# Side-chain changes in a minibinder against a lipoyl-binding domain

The target was a lipoyl-binding domain-containing protein from Alphaproteobacteria.

Target sequence: MATRIVVPQLGNEITEAEVTEFHVAVGDTVVEGDAVATITTTKMAVEIETPENGEIASVDVEEGSIVKIGTTLCTLS

Starting binder sequence: SDEEEARAYAKMLVAMRRELARLGASEEELAALRTALRRIVRAGGPLSDDEIRAFFDGVAAYNEVRRRRQ

All structures and effects on binding described here were predicted by computation, and none was measured in a laboratory.

## Helix 1 and the target's Asp28–Asp34 stretch

The first variant, K11R, was predicted to bind worse than the starting design, which served as the initial reference. The binder's Lys11 had rested against target Val31, hydrogen-bonded to the Glu32 backbone and formed a salt bridge with Asp34. Arginine kept the charge, but the complex could not be modelled reliably, so its broader tip may have fitted poorly.

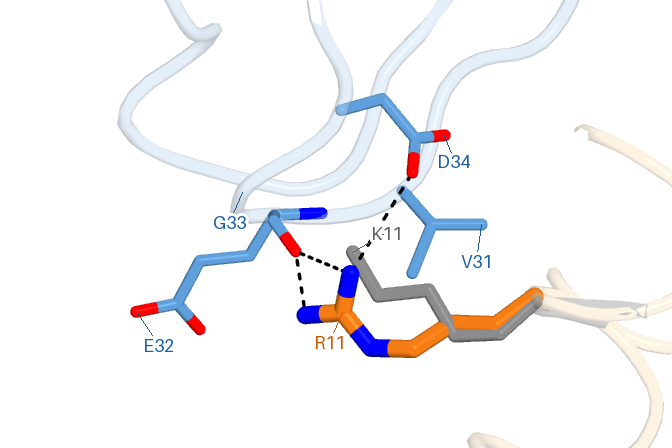
K11R beside target Val31, Glu32 and Asp34, with the old side chain gray, the new one orange and target residues blue. Dashes in these pictures mark polar contacts in a single prediction; the text goes by what most predictions agree on, which may be fewer bonds.

With A10L, computed binding went down. The binder's Ala10 had only grazed target Val31, and the leucine variant had no dependable placement. A lightly touching alanine can mark a spot with little spare room.

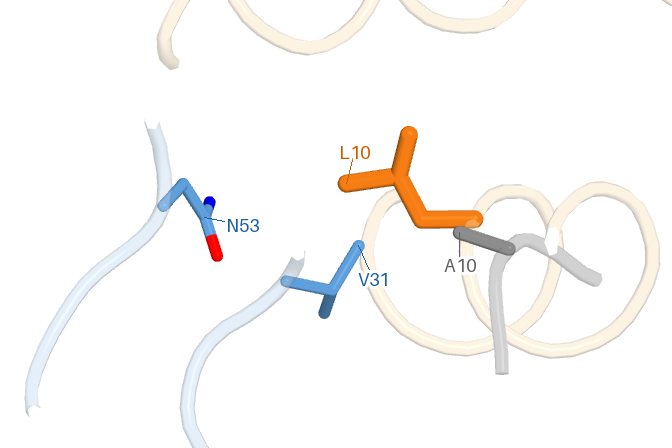
A10L with target Val31 and Asn53.

V14N gave a much lower predicted affinity. The binder's Val14 had lain against target Val31 and Asp34, whereas asparagine left the bound arrangement uncertain. Burying a polar amide means stripping away its water, a cost probably not repaid here.

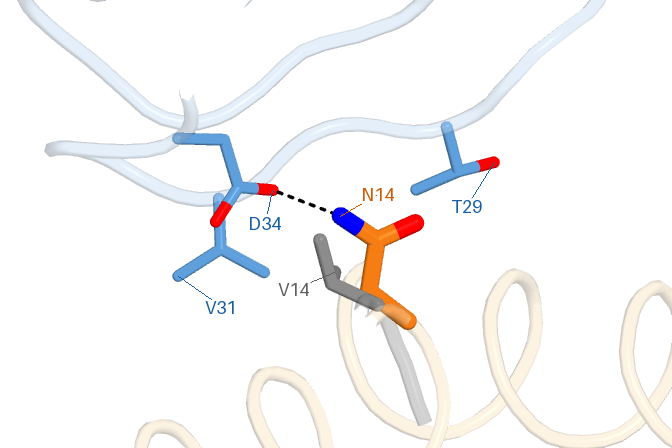
V14N with target Thr29, Val31 and Asp34.

R17I was predicted to bind far worse. The binder's Arg17 had leaned on target Asp28 and hydrogen-bonded to the Thr29 backbone. An isoleucine side chain can neither donate that bond nor complement an acid, which may explain why no convincing complex emerged.

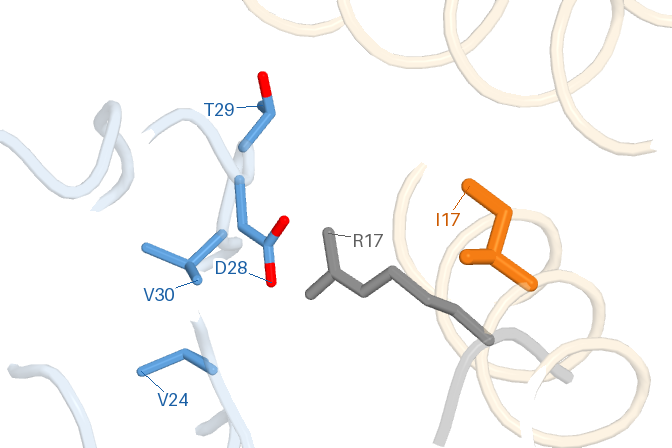
R17I with target Asp28, Thr29 and Val30.

## Helix 3, away from the contact surface

Computed binding went up with N63E, and this variant became the reference. Neither asparagine nor glutamate at binder position 63 touched the target consistently, and elsewhere the salt bridge from binder Arg42 to target Glu55 disappeared. The contacts did not explain the gain.

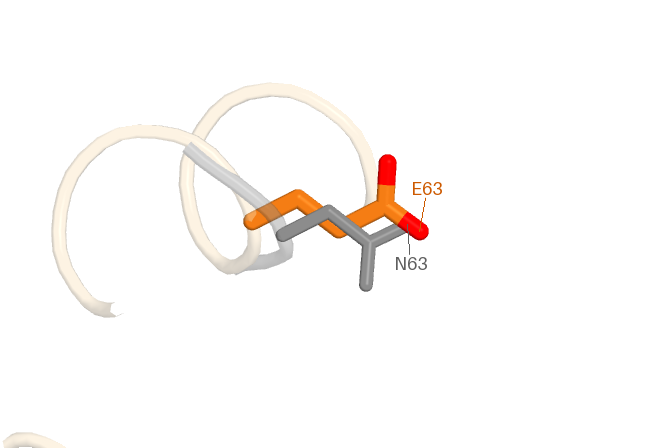
N63E, with no target residue near enough to draw.

## Helices 1 and 2 around target Thr29–Glu32

L37Q lowered predicted affinity sharply against the new reference. Leu37, on the binder's helix 2, had nestled against target Thr29, but the glutamine variant could not be placed with confidence. The site appeared to prefer a nonpolar side chain.

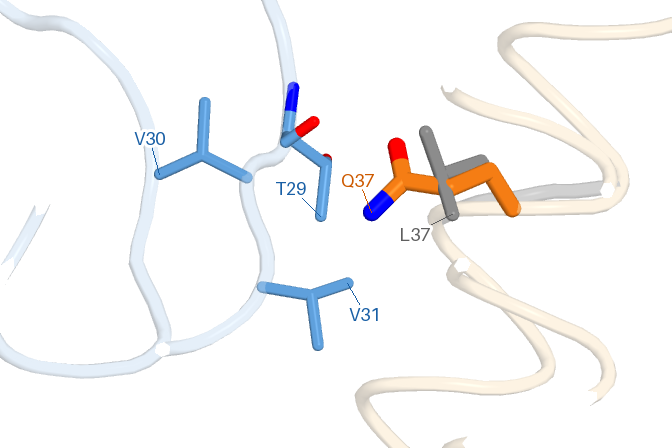
L37Q laid onto the earlier design's pose, with target Thr29, Val30 and Val31.

For R7E, computed binding fell steeply. Arg7, on the binder's helix 1, had hydrogen-bonded to the backbone of target Glu32, and with glutamate no reliable binding geometry was found. The change removed a hydrogen-bond donor and probably added repulsion from this acidic loop.

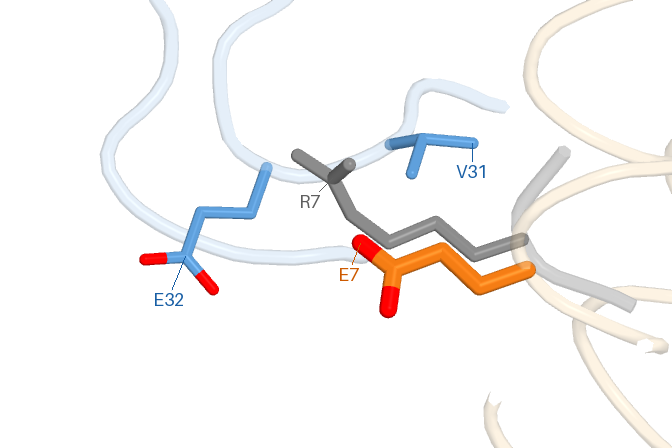
R7E with target Val31 and Glu32.

Y9L was predicted to bind better and joined N63E in the reference. Position 9 on the binder's helix 1 had no lasting target contact before or after, although binder Arg42 regained its salt bridge with target Glu55. Any effect was presumably indirect, perhaps through how the helices settled together.

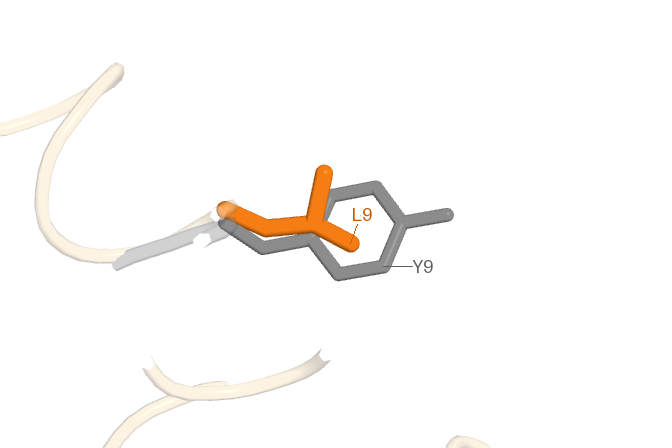
Y9L, with no target residue within drawing distance.

## Side chains facing target His23 and Thr29

A21Y raised predicted affinity greatly and was carried forward with N63E and Y9L. Ala21, on the binder's helix 1, had made no stable contact, whereas tyrosine lay against target His23 and hydrogen-bonded to Asp28. Its ring and hydroxyl seemed to extend the interface enough to outweigh a lost contact between binder Val14 and target Val31.

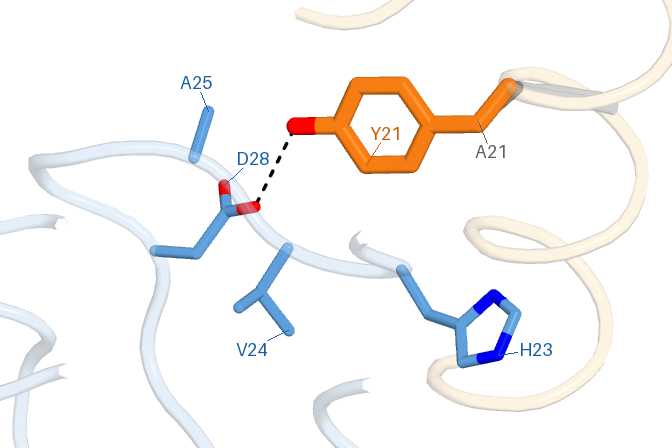
A21Y with target His23, Val24, Ala25 and Asp28.

L37M brought computed binding down. In this reference, binder Leu37 only brushed target Thr29 and Val31, and methionine sat more firmly against Thr29. Binder Tyr21 also gained contact with target Val24 and Ala25, as did binder Val41 with target Val31. However, binder Arg7 and Lys11 lost their hydrogen bonds to the target's Glu32 backbone, and Lys11 came away from Val31. The longer side chain may have tilted the binder off that loop.

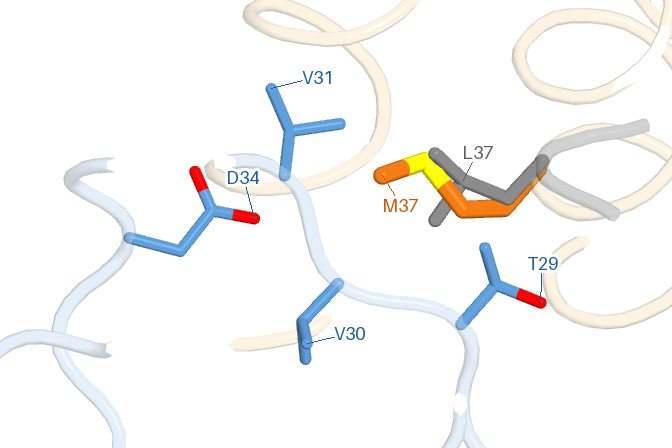
L37M with target Thr29, Val31 and Asp34.

Predicted affinity was far lower with R18Y. Arg18, on the binder's helix 1, had both pressed against and hydrogen-bonded to target His23, while forming a salt bridge with Glu47. Tyrosine stayed against His23 but traded those polar links for a hydrogen bond to target Glu21, apparently a poor substitute.

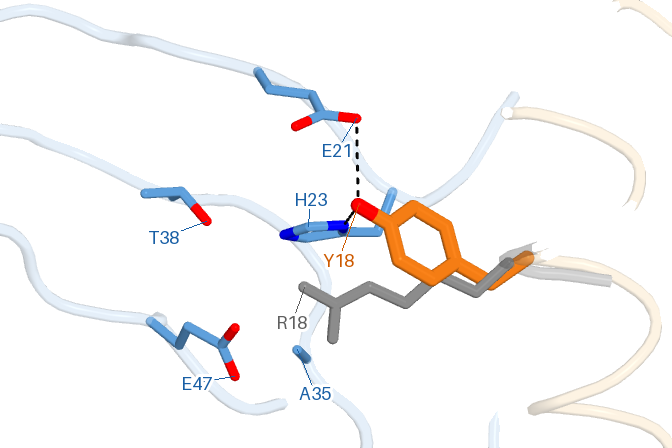
R18Y with target Glu21, His23 and Glu47.

The V41A variant was predicted to bind worse. Val41, on the binder's helix 2, had fitted against target Thr29 and Asn53, while alanine merely skimmed Thr29 and Val31. Binder Tyr21 gained packing with target Val24, Ala25 and Asp28, but this seemingly did not make up for the missing bulk.

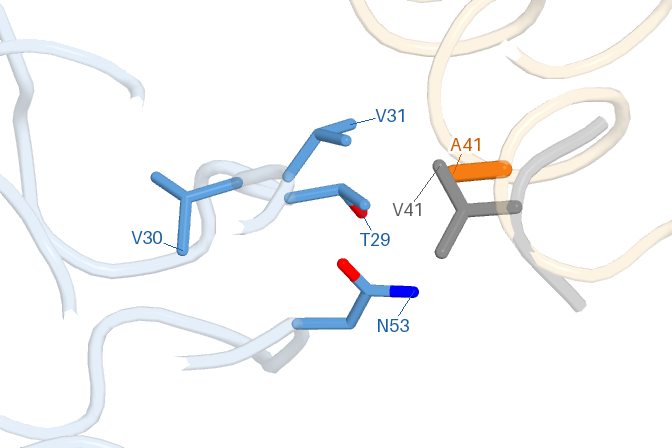
V41A with target Thr29, Val31 and Asn53.

L37N sent computed binding far down. Binder Leu37 had touched target Thr29 and Val31 only lightly, yet asparagine left no trustworthy model of the complex. Both amides tried here fared worse than methionine, suggesting that nonpolar character mattered, perhaps for the binder's own fold too.

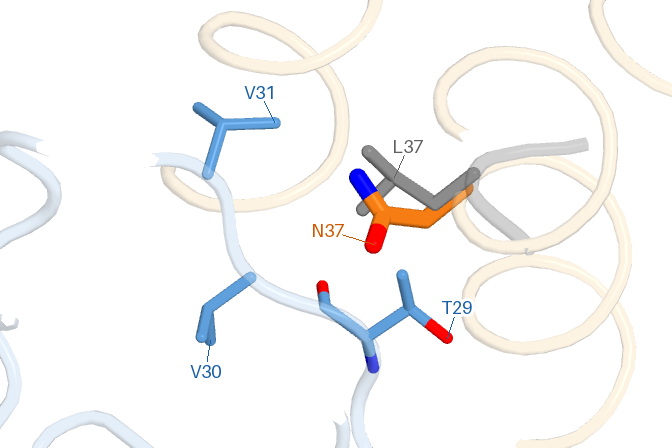
L37N with target Thr29, Val30 and Val31.

With R17F, predicted affinity was much lower. In the reference, binder Arg17 had a salt bridge to target Asp28 in addition to its packing there and its bond to the Thr29 backbone. Phenylalanine, like isoleucine, left the docking unresolved, suggesting that hydrophobic bulk could not replace these polar interactions.

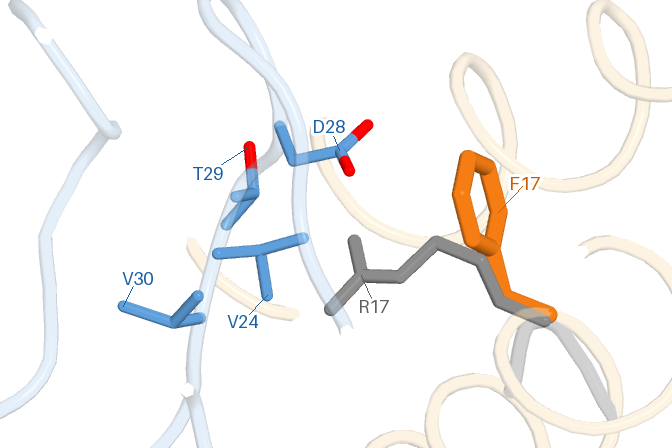
R17F laid onto the earlier design's pose, with target Asp28 and Thr29.

A10Y was predicted to bind much worse. The faint contact between binder Ala10 and target Val31 gave way to an uncertain complex. Tyrosine carried a larger penalty than leucine had on an earlier reference, consistent with crowding.

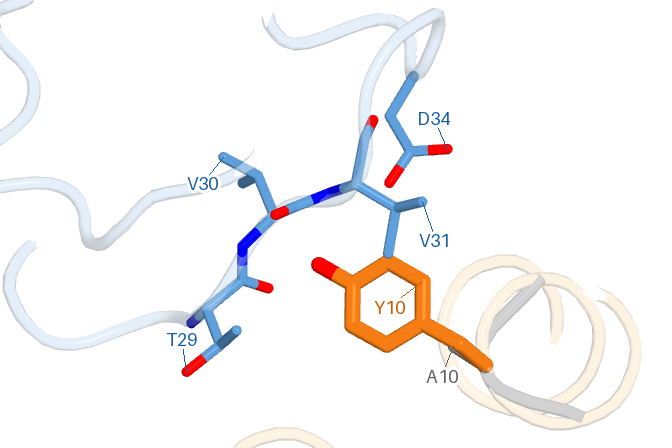
A10Y laid onto the earlier design's pose, with target Thr29, Val31 and Asp34.

Computed binding dropped heavily with R18H. Histidine at binder position 18 still met target His23 but lacked arginine's hydrogen bond to it and the salt bridge to Glu47. Histidine is shorter and mostly neutral, so, as with tyrosine, touching His23 seemed insufficient without arginine's charged tip.

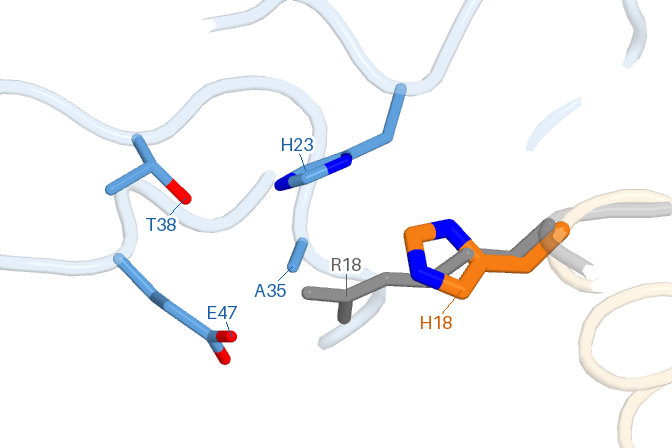
R18H with target His23, Thr38 and Glu47.

## What this target wants from a binder

The best design was Y9L+A21Y+N63E, which had a confidently modelled interface and was predicted to bind far better than the start.

Final binder sequence: SDEEEARALAKMLVAMRRELYRLGASEEELAALRTALRRIVRAGGPLSDDEIRAFFDGVAAYEEVRRRRQ

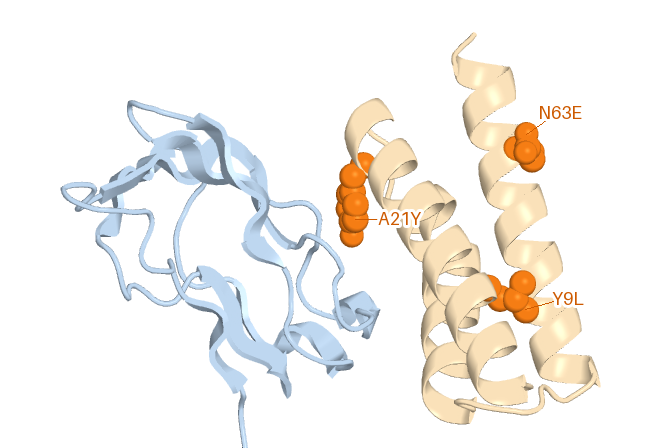
The whole final complex, with the target pale blue, the binder pale orange and side chains that differ from the start as orange spheres.

The predictions favored a binder whose helix 1 offered positive, hydrogen-bonding side chains to the target's acids and exposed backbone: Arg7 to Glu32, Lys11 to Glu32 and Asp34, Arg17 to Asp28 and Thr29, and Arg18 to Glu47 as well as His23. Along the same helix, they favored a small Ala10, a nonpolar Val14, and Tyr21 reaching target His23 and Asp28.

On the binder's helix 2, they preferred nonpolar Leu37 and Val41 near target Thr29. Binder Arg34 paired with target Asp28 but was never varied, and binder Leu9 and Glu63 helped without steady target contacts.

The binder changes to avoid, according to these predictions, were reversing the charge at position 7, replacing arginine at 17 or 18, enlarging 10, putting amides at 14 or 37, and shrinking 41. Even the conservative K11R and L37M lowered computed binding, so shape appeared to matter alongside chemical class.